Nanobody substitutions against the ribonuclease P protein component

A loop arginine stands out at this site on the bacterial ribonuclease P protein component, its charged side chain lying beside a hydrophobic patch rich in phenylalanine. The binder is a nanobody, and both chains are numbered sequentially rather than by an antibody scheme. Every structure and binding outcome here is computed, with no measured affinity behind it.

Target sequence: MAGTGRFTKSDKLLSRAQFDAVFARKQSVGDRRLTLFFAPNQAGQPRLGLVVSTAFGNAVKRNLFKRRLREIFRRHRALLGAVDVIAMPARHGEARSAGHAELEQSWLALCVKASARGSN

Starting nanobody: EVQLLESGGGLVQPGGSLRLSCAASGRISSFIFMAWFRQAPGKERELVSEIISGSFTNYADSVKGRFTISRDNSKNTLYLQMNSLKPEDTAVYYCNAARYIRGDLRDYWGQGTLVTVSS

In the starting model that arginine, target Arg91, forms salt bridges with binder Glu50 and Asp107 and a hydrogen bond with binder Asn96. The nanobody's Ile32, Phe33, Ile52 and Tyr100 cover the patch, made of target Phe19, Phe23, Phe37, Val51 and Met88. Each variant is built on, and compared with, the best design so far, called the working design.

1. The likely effect of Gly54Trp with Arg102Tyr is that binding gets much weaker. Binder Gly54, in CDR2, has no steady partner, while Arg102, in CDR3, lies against target Arg16. The variant cannot be placed reliably on the target, so there are no new contacts to explain the loss or assign it to either aromatic. The starting design stays.

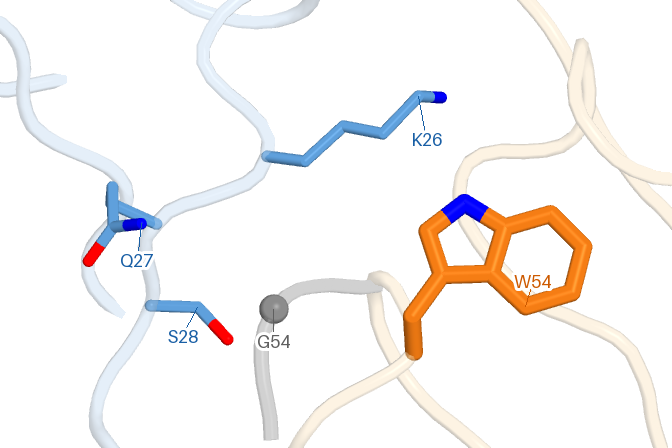
Gly54Trp laid onto the earlier design's pose near target Lys26, Gln27 and Ser28, with the old side chain gray, the new one orange and target residues blue. In every panel, a dashed line is a polar contact in that particular model; the discussion ignores those that don't recur across predictions.

2. Relative to the working design, Ile52Val makes the predicted interaction much stronger. Isoleucine at this CDR2 position touches target Thr35 and Phe37, both on strands; valine, a methylene shorter, keeps only Phe37. The space may be tight, so that a smaller hydrophobic group lets the surrounding interface settle. Val52 is carried forward.

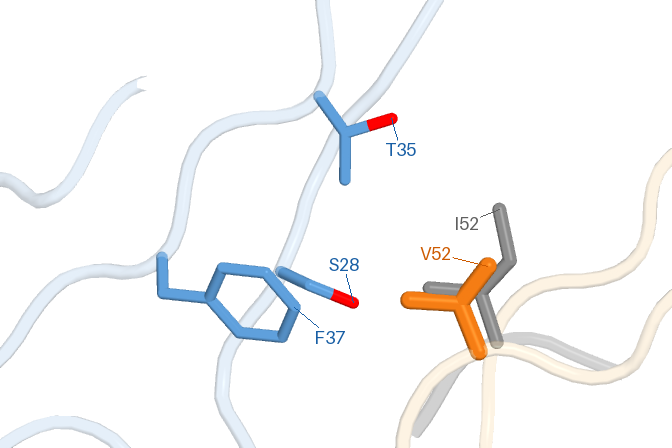
Ile52Val beside target Ser28, Thr35 and Phe37.

3. In the Phe56Leu and Asp107Glu variant, modelled recognition is about equal to that of the working design. Binder Phe56 rests on target Val29 and Gly30, and leucine retains Val29. In CDR3, glutamate keeps the salt bridge that aspartate makes to target Arg91. Both substitutions conserve the local chemistry, and neither is kept.

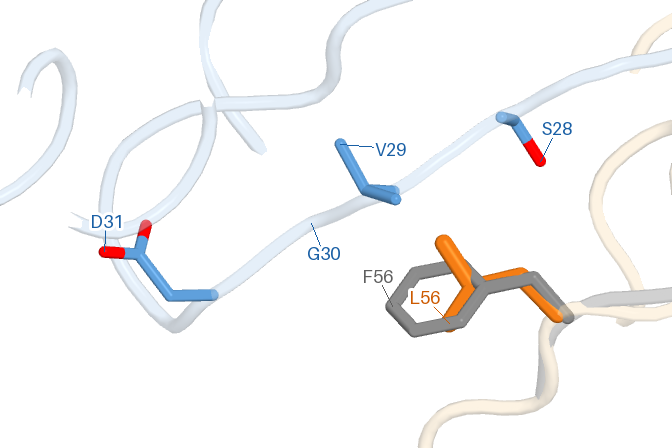
Phe56Leu along target Ser28, Val29, Gly30 and Asp31.

4. The model suggests that Arg102Trp has little effect on recognition. Arginine only grazes target Arg16, and tryptophan does the same. A side chain this peripheral apparently gains little by trading its charge for a large ring, and Arg102 stays.

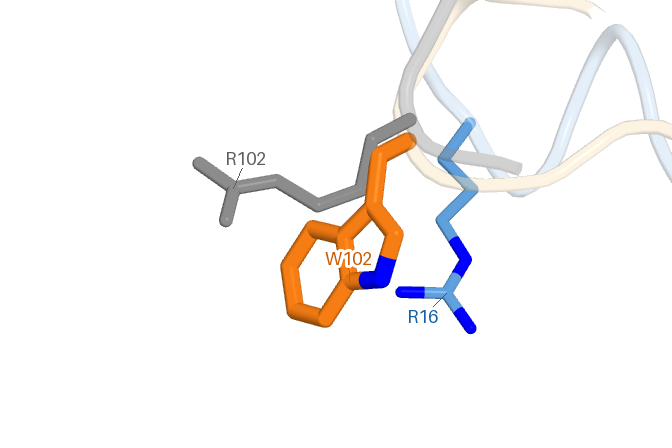
Arg102Trp near target Arg16.

5. With Gly54Asp and Phe56Arg, predicted binding is enhanced. Where glycine offers no steady contact, Asp54 hydrogen-bonds to the backbone and side chain of target Ser28 and forms a salt bridge with target Arg117. Arg56 gives up the phenylalanine's contact with target Gly30, keeps Val29 and adds a hydrogen bond to Ser28. Binder Phe33 also gains contact with target Phe37. Polar groups seem to suit this strand, whose backbone is available for bonding, although the two contributions cannot be separated. Both substitutions are carried forward.

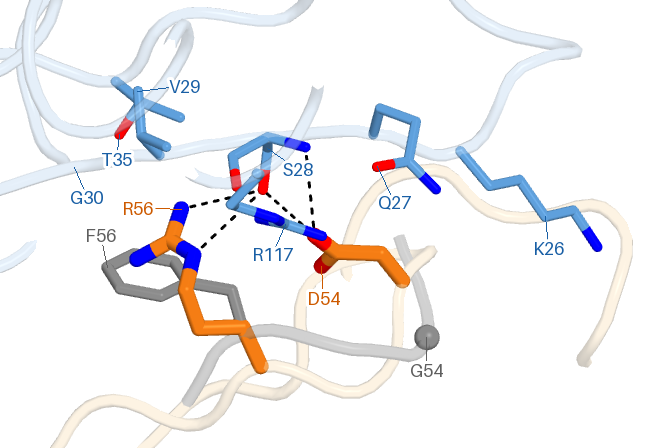
Gly54Asp and Phe56Arg with target Lys26, Ser28, Val29, Gly30 and Arg117.

6. The short version for Asp54Gln: likely no change in binding. Glutamine loses the hydrogen bonds to target Ser28 and the salt bridge to target Arg117, and merely brushes target Lys26. The aspartate's bonds therefore seem dispensable, perhaps because they only just repay the cost of shedding water. Asp54 stays.

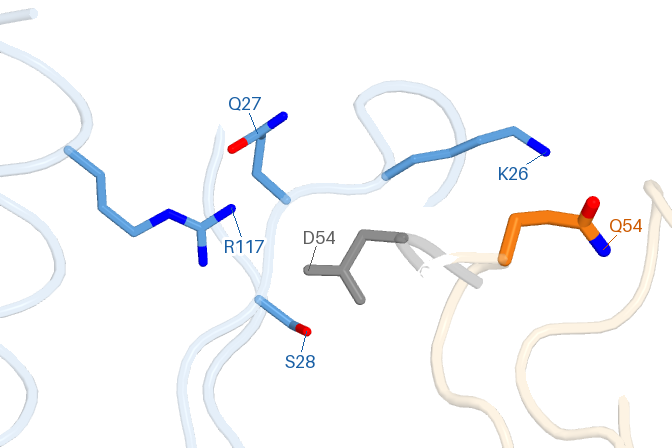
Asp54Gln near target Lys26, Gln27, Ser28 and Arg117.

7. The expected effect of Arg56Lys with Tyr59His is that binding gets neither stronger nor weaker. Lysine loses the arginine's contact with target Val29 but still bonds to Ser28, through the backbone, while sitting near the like charge of target Arg117. His59 drops the tyrosine's faint contact with target His92, which gains a hydrogen bond with binder Asn58. Small gains and losses may cancel, and neither substitution is kept.

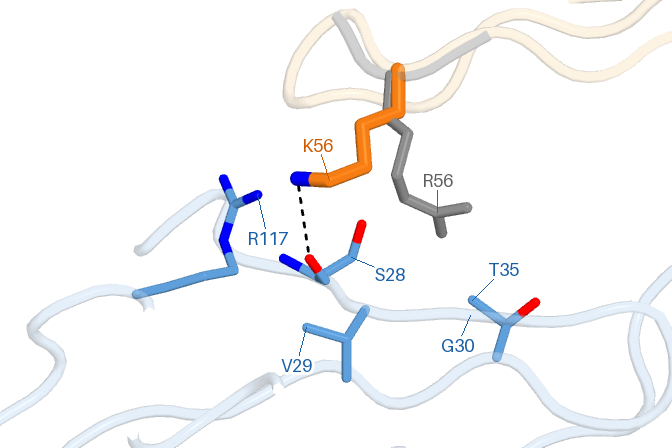
Arg56Lys beside target Ser28, Val29 and Arg117.

8. Compared with the working design, Tyr100Ile makes the computed interaction weaker. This CDR3 tyrosine spans target Phe19 and Phe23 on a helix and Val51 on a strand. Isoleucine keeps Phe23 and Val51 but misses Phe19, which suggests that reach matters as well as hydrophobicity. A new contact between binder Leu105 and target Ser53 does not compensate, and Tyr100 stays.

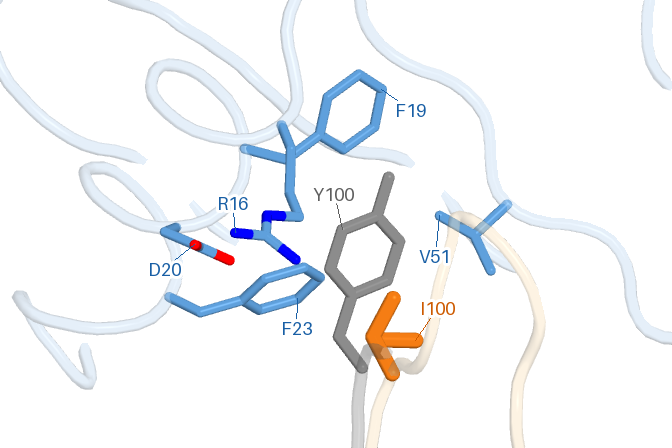
Tyr100Ile among target Phe19, Asp20, Phe23 and Val51.

9. In the Ile32Thr variant, predicted recognition is poorer than in the working design. Both side chains, in CDR1, lie against target Phe23 and Phe37, so the contacts alone do not explain the loss. Threonine probably offers these rings less nonpolar surface, along with a hydroxyl that is costly to bury. Ile32 stays.

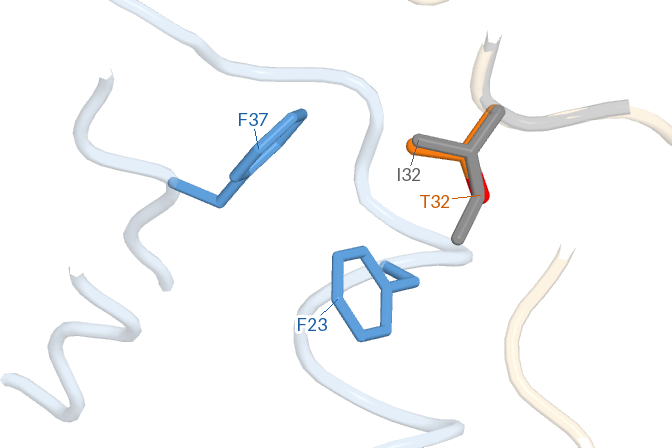
Ile32Thr against target Phe23 and Phe37.

10. The model suggests that Ser53Lys with Tyr100Met hinders recognition. Binder Ser53 only skims target Lys26 and Phe37, whereas lysine lies along target Phe23 and Lys26. Methionine, like isoleucine before it, holds target Phe23 and Val51 but loses Phe19, and framework Leu47 loses a contact with target Arg91. The missing Phe19 contact is a plausible cause, though the lysine may share the blame. Neither is kept.

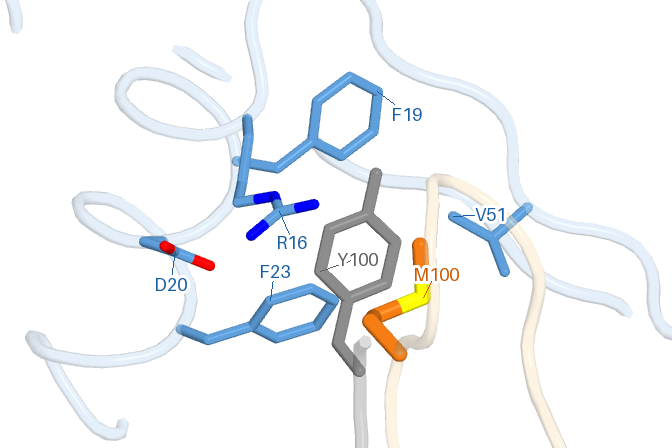
Tyr100Met among target Phe19, Asp20, Phe23 and Val51.

11. With Ile32Ser and Tyr100Trp, predicted binding is greatly diminished. Tryptophan retains the tyrosine's partners, target Phe19, Phe23 and Val51, and adds a hydrogen bond to target Asp20. Serine keeps target Phe23 but no longer reaches Phe37. Given the threonine result, a small polar residue at binder position 32 is the likelier culprit, but tryptophan is not tested alone and its bulk could also cost something. Both are dropped.

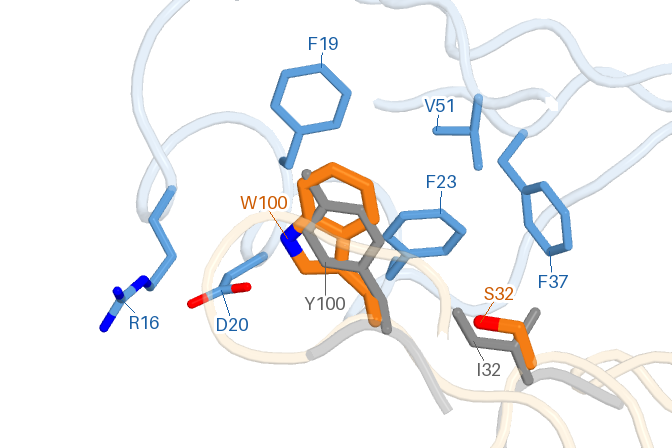
Ile32Ser and Tyr100Trp with target Phe19, Asp20, Phe23, Phe37 and Val51.

12. The short version for Phe33Ser with Asn58Ser: likely worse binding. Binder Phe33, in CDR1, fits against target Phe37, Met88 and Arg91, while serine manages only a slight touch on Arg91. Ser58 loses the asparagine's contact with target His92. The neighbours adjust: binder Ile32 reaches target Met88, binder Glu50 leans on target Arg91, and binder Asp54 trades its hydrogen bonds with target Ser28 for a salt bridge to Lys26. Removing the ring plausibly leaves a hollow, though either substitution could contribute. Neither is kept.

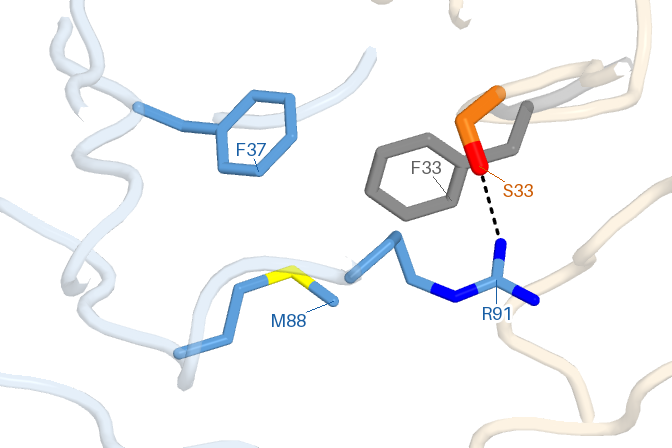
Phe33Ser facing target Phe37, Met88 and Arg91.

13. The likely effect of Ile32Phe with Phe33Lys is that binding gets far weaker. The original pair covers target Phe23, Phe37, Met88 and Arg91, but the variant yields no trustworthy bound arrangement, so any explanation is conjecture. Phenylalanine may crowd the target's rings, and lysine would bring a positive charge onto nonpolar surface beside Arg91. The working design stands.

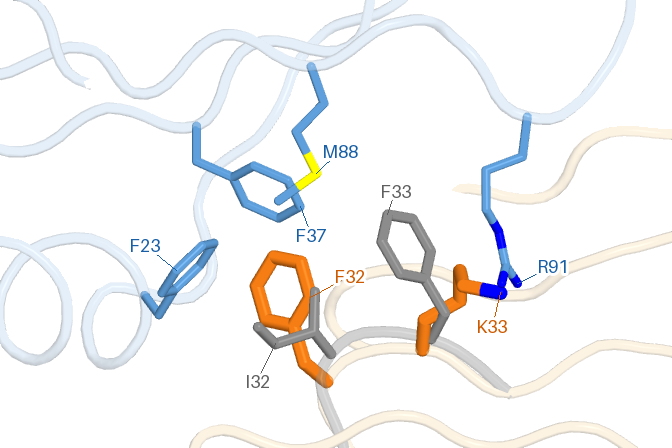
Ile32Phe and Phe33Lys laid onto the earlier design's pose, with target Phe23, Phe37, Met88 and Arg91.

14. Relative to the working design, Val52Phe makes the modelled interaction much weaker. The ring keeps target Phe37 and reaches Thr35, as isoleucine does. Meanwhile binder Phe33 comes away from target Phe37 and Met88, and binder Glu50 loses its salt bridge to target Arg91. Extra bulk here seems to wedge the surfaces apart, so Val52 stays.

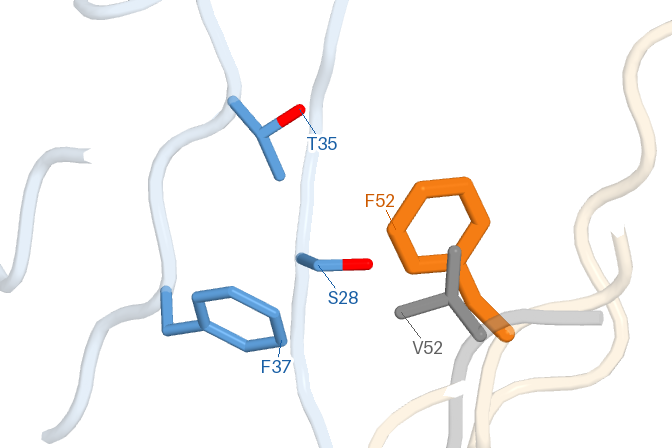
Val52Phe beside target Ser28, Thr35 and Phe37.

15. In the Ser55Gly and Leu105Trp variant, predicted recognition is improved over the working design. Binder Leu105, in CDR3, hardly reaches target Val51, whereas tryptophan spreads across target Val51, Ser53 and Met88. Binder position 55 has no steady partner before or after. Fuller coverage of the hydrophobic patch is the natural reading, although glycine could help by easing the CDR2 backbone. Both substitutions are carried forward.

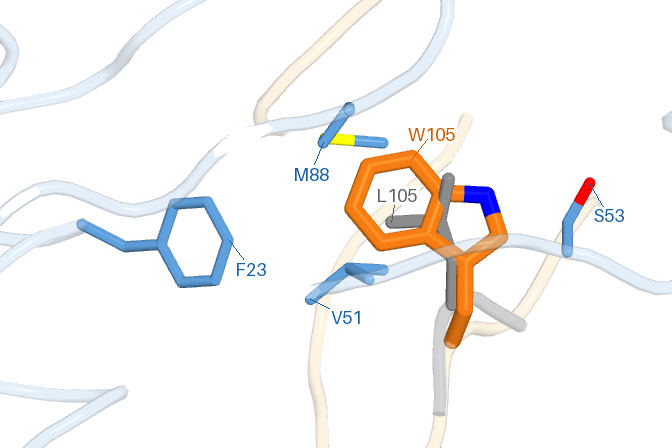
Leu105Trp with target Phe23, Val51, Ser53 and Met88.

16. The model suggests that Val52Gln severely hinders recognition. Glutamine abandons the valine's contact with target Phe37 and hydrogen-bonds to target Ser28. Binder Asp54 loses its own bonds to that serine, and binder Arg56 leaves target Val29. Since variant 6 tolerates losing the Asp54 bonds, the likelier problem is a longer, polar side chain in a tight hydrophobic space. Val52 stays.

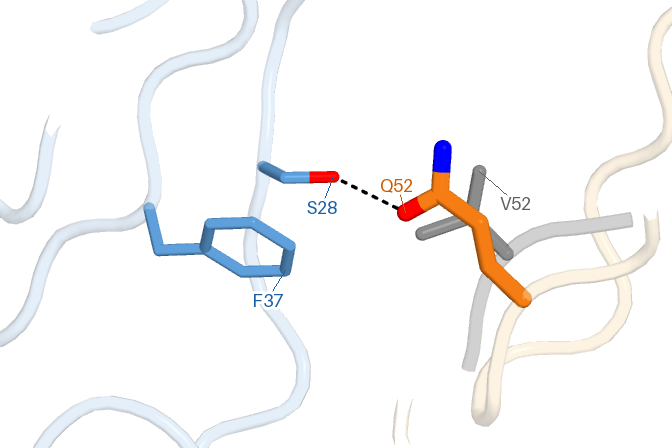
Val52Gln with target Ser28 and Phe37.

17. The short version for Gly103Leu: likely no change in binding. This CDR3 glycine scarcely meets target Arg16, while leucine lies against both Arg16 and Phe19. Binder Arg102, however, now sits close to target Arg16, and their repulsion may offset the added packing. Gly103 stays.

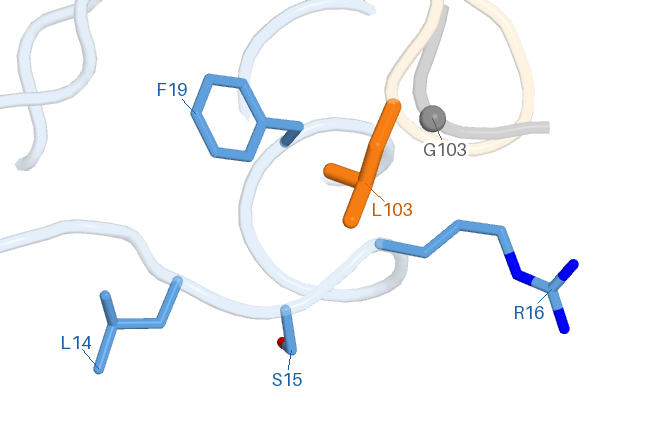
Gly103Leu near target Leu14, Ser15, Arg16 and Phe19.

The best design overall is variant 15, which carries Ile52Val, Gly54Asp, Ser55Gly, Phe56Arg and Leu105Trp. It is predicted to bind far better than the starting nanobody, and its interface is modelled with confidence.

Final nanobody: EVQLLESGGGLVQPGGSLRLSCAASGRISSFIFMAWFRQAPGKERELVSEIVSDGRTNYADSVKGRFTISRDNSKNTLYLQMNSLKPEDTAVYYCNAARYIRGDWRDYWGQGTLVTVSS

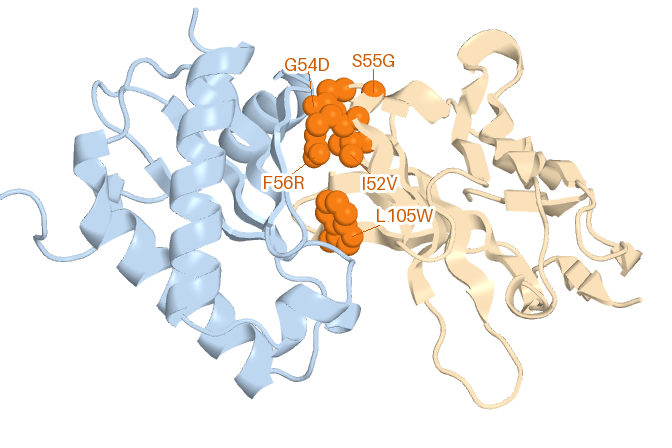
The whole final complex, with the target pale blue, the binder pale orange and the side chains that differ from the start as orange spheres.

The predictions favor a binder that fits the hydrophobic patch closely. That means an aliphatic Ile32 on target Phe23 and Phe37, a compact Val52 on target Phe37, and an aromatic Tyr100 long enough to reach target Phe19. On the evidence of paired substitutions, they also favor Phe33 against target Phe37, Met88 and Arg91, and a broad Trp105 over target Val51 and Met88, accompanied by Gly55.

Around this core, the favored design keeps Glu50, Asn96 and an acid at position 107 facing target Arg91. It sets polar side chains at binder positions 54 and 56 near target Ser28, where their exact identity seems to matter less. Extra bulk at binder position 102 or 103 alone brings no predicted gain. The changes to avoid are larger or polar residues at binder position 52, small polar ones at 32, loss of the ring at 33, and side chains at 100 that fall short of target Phe19.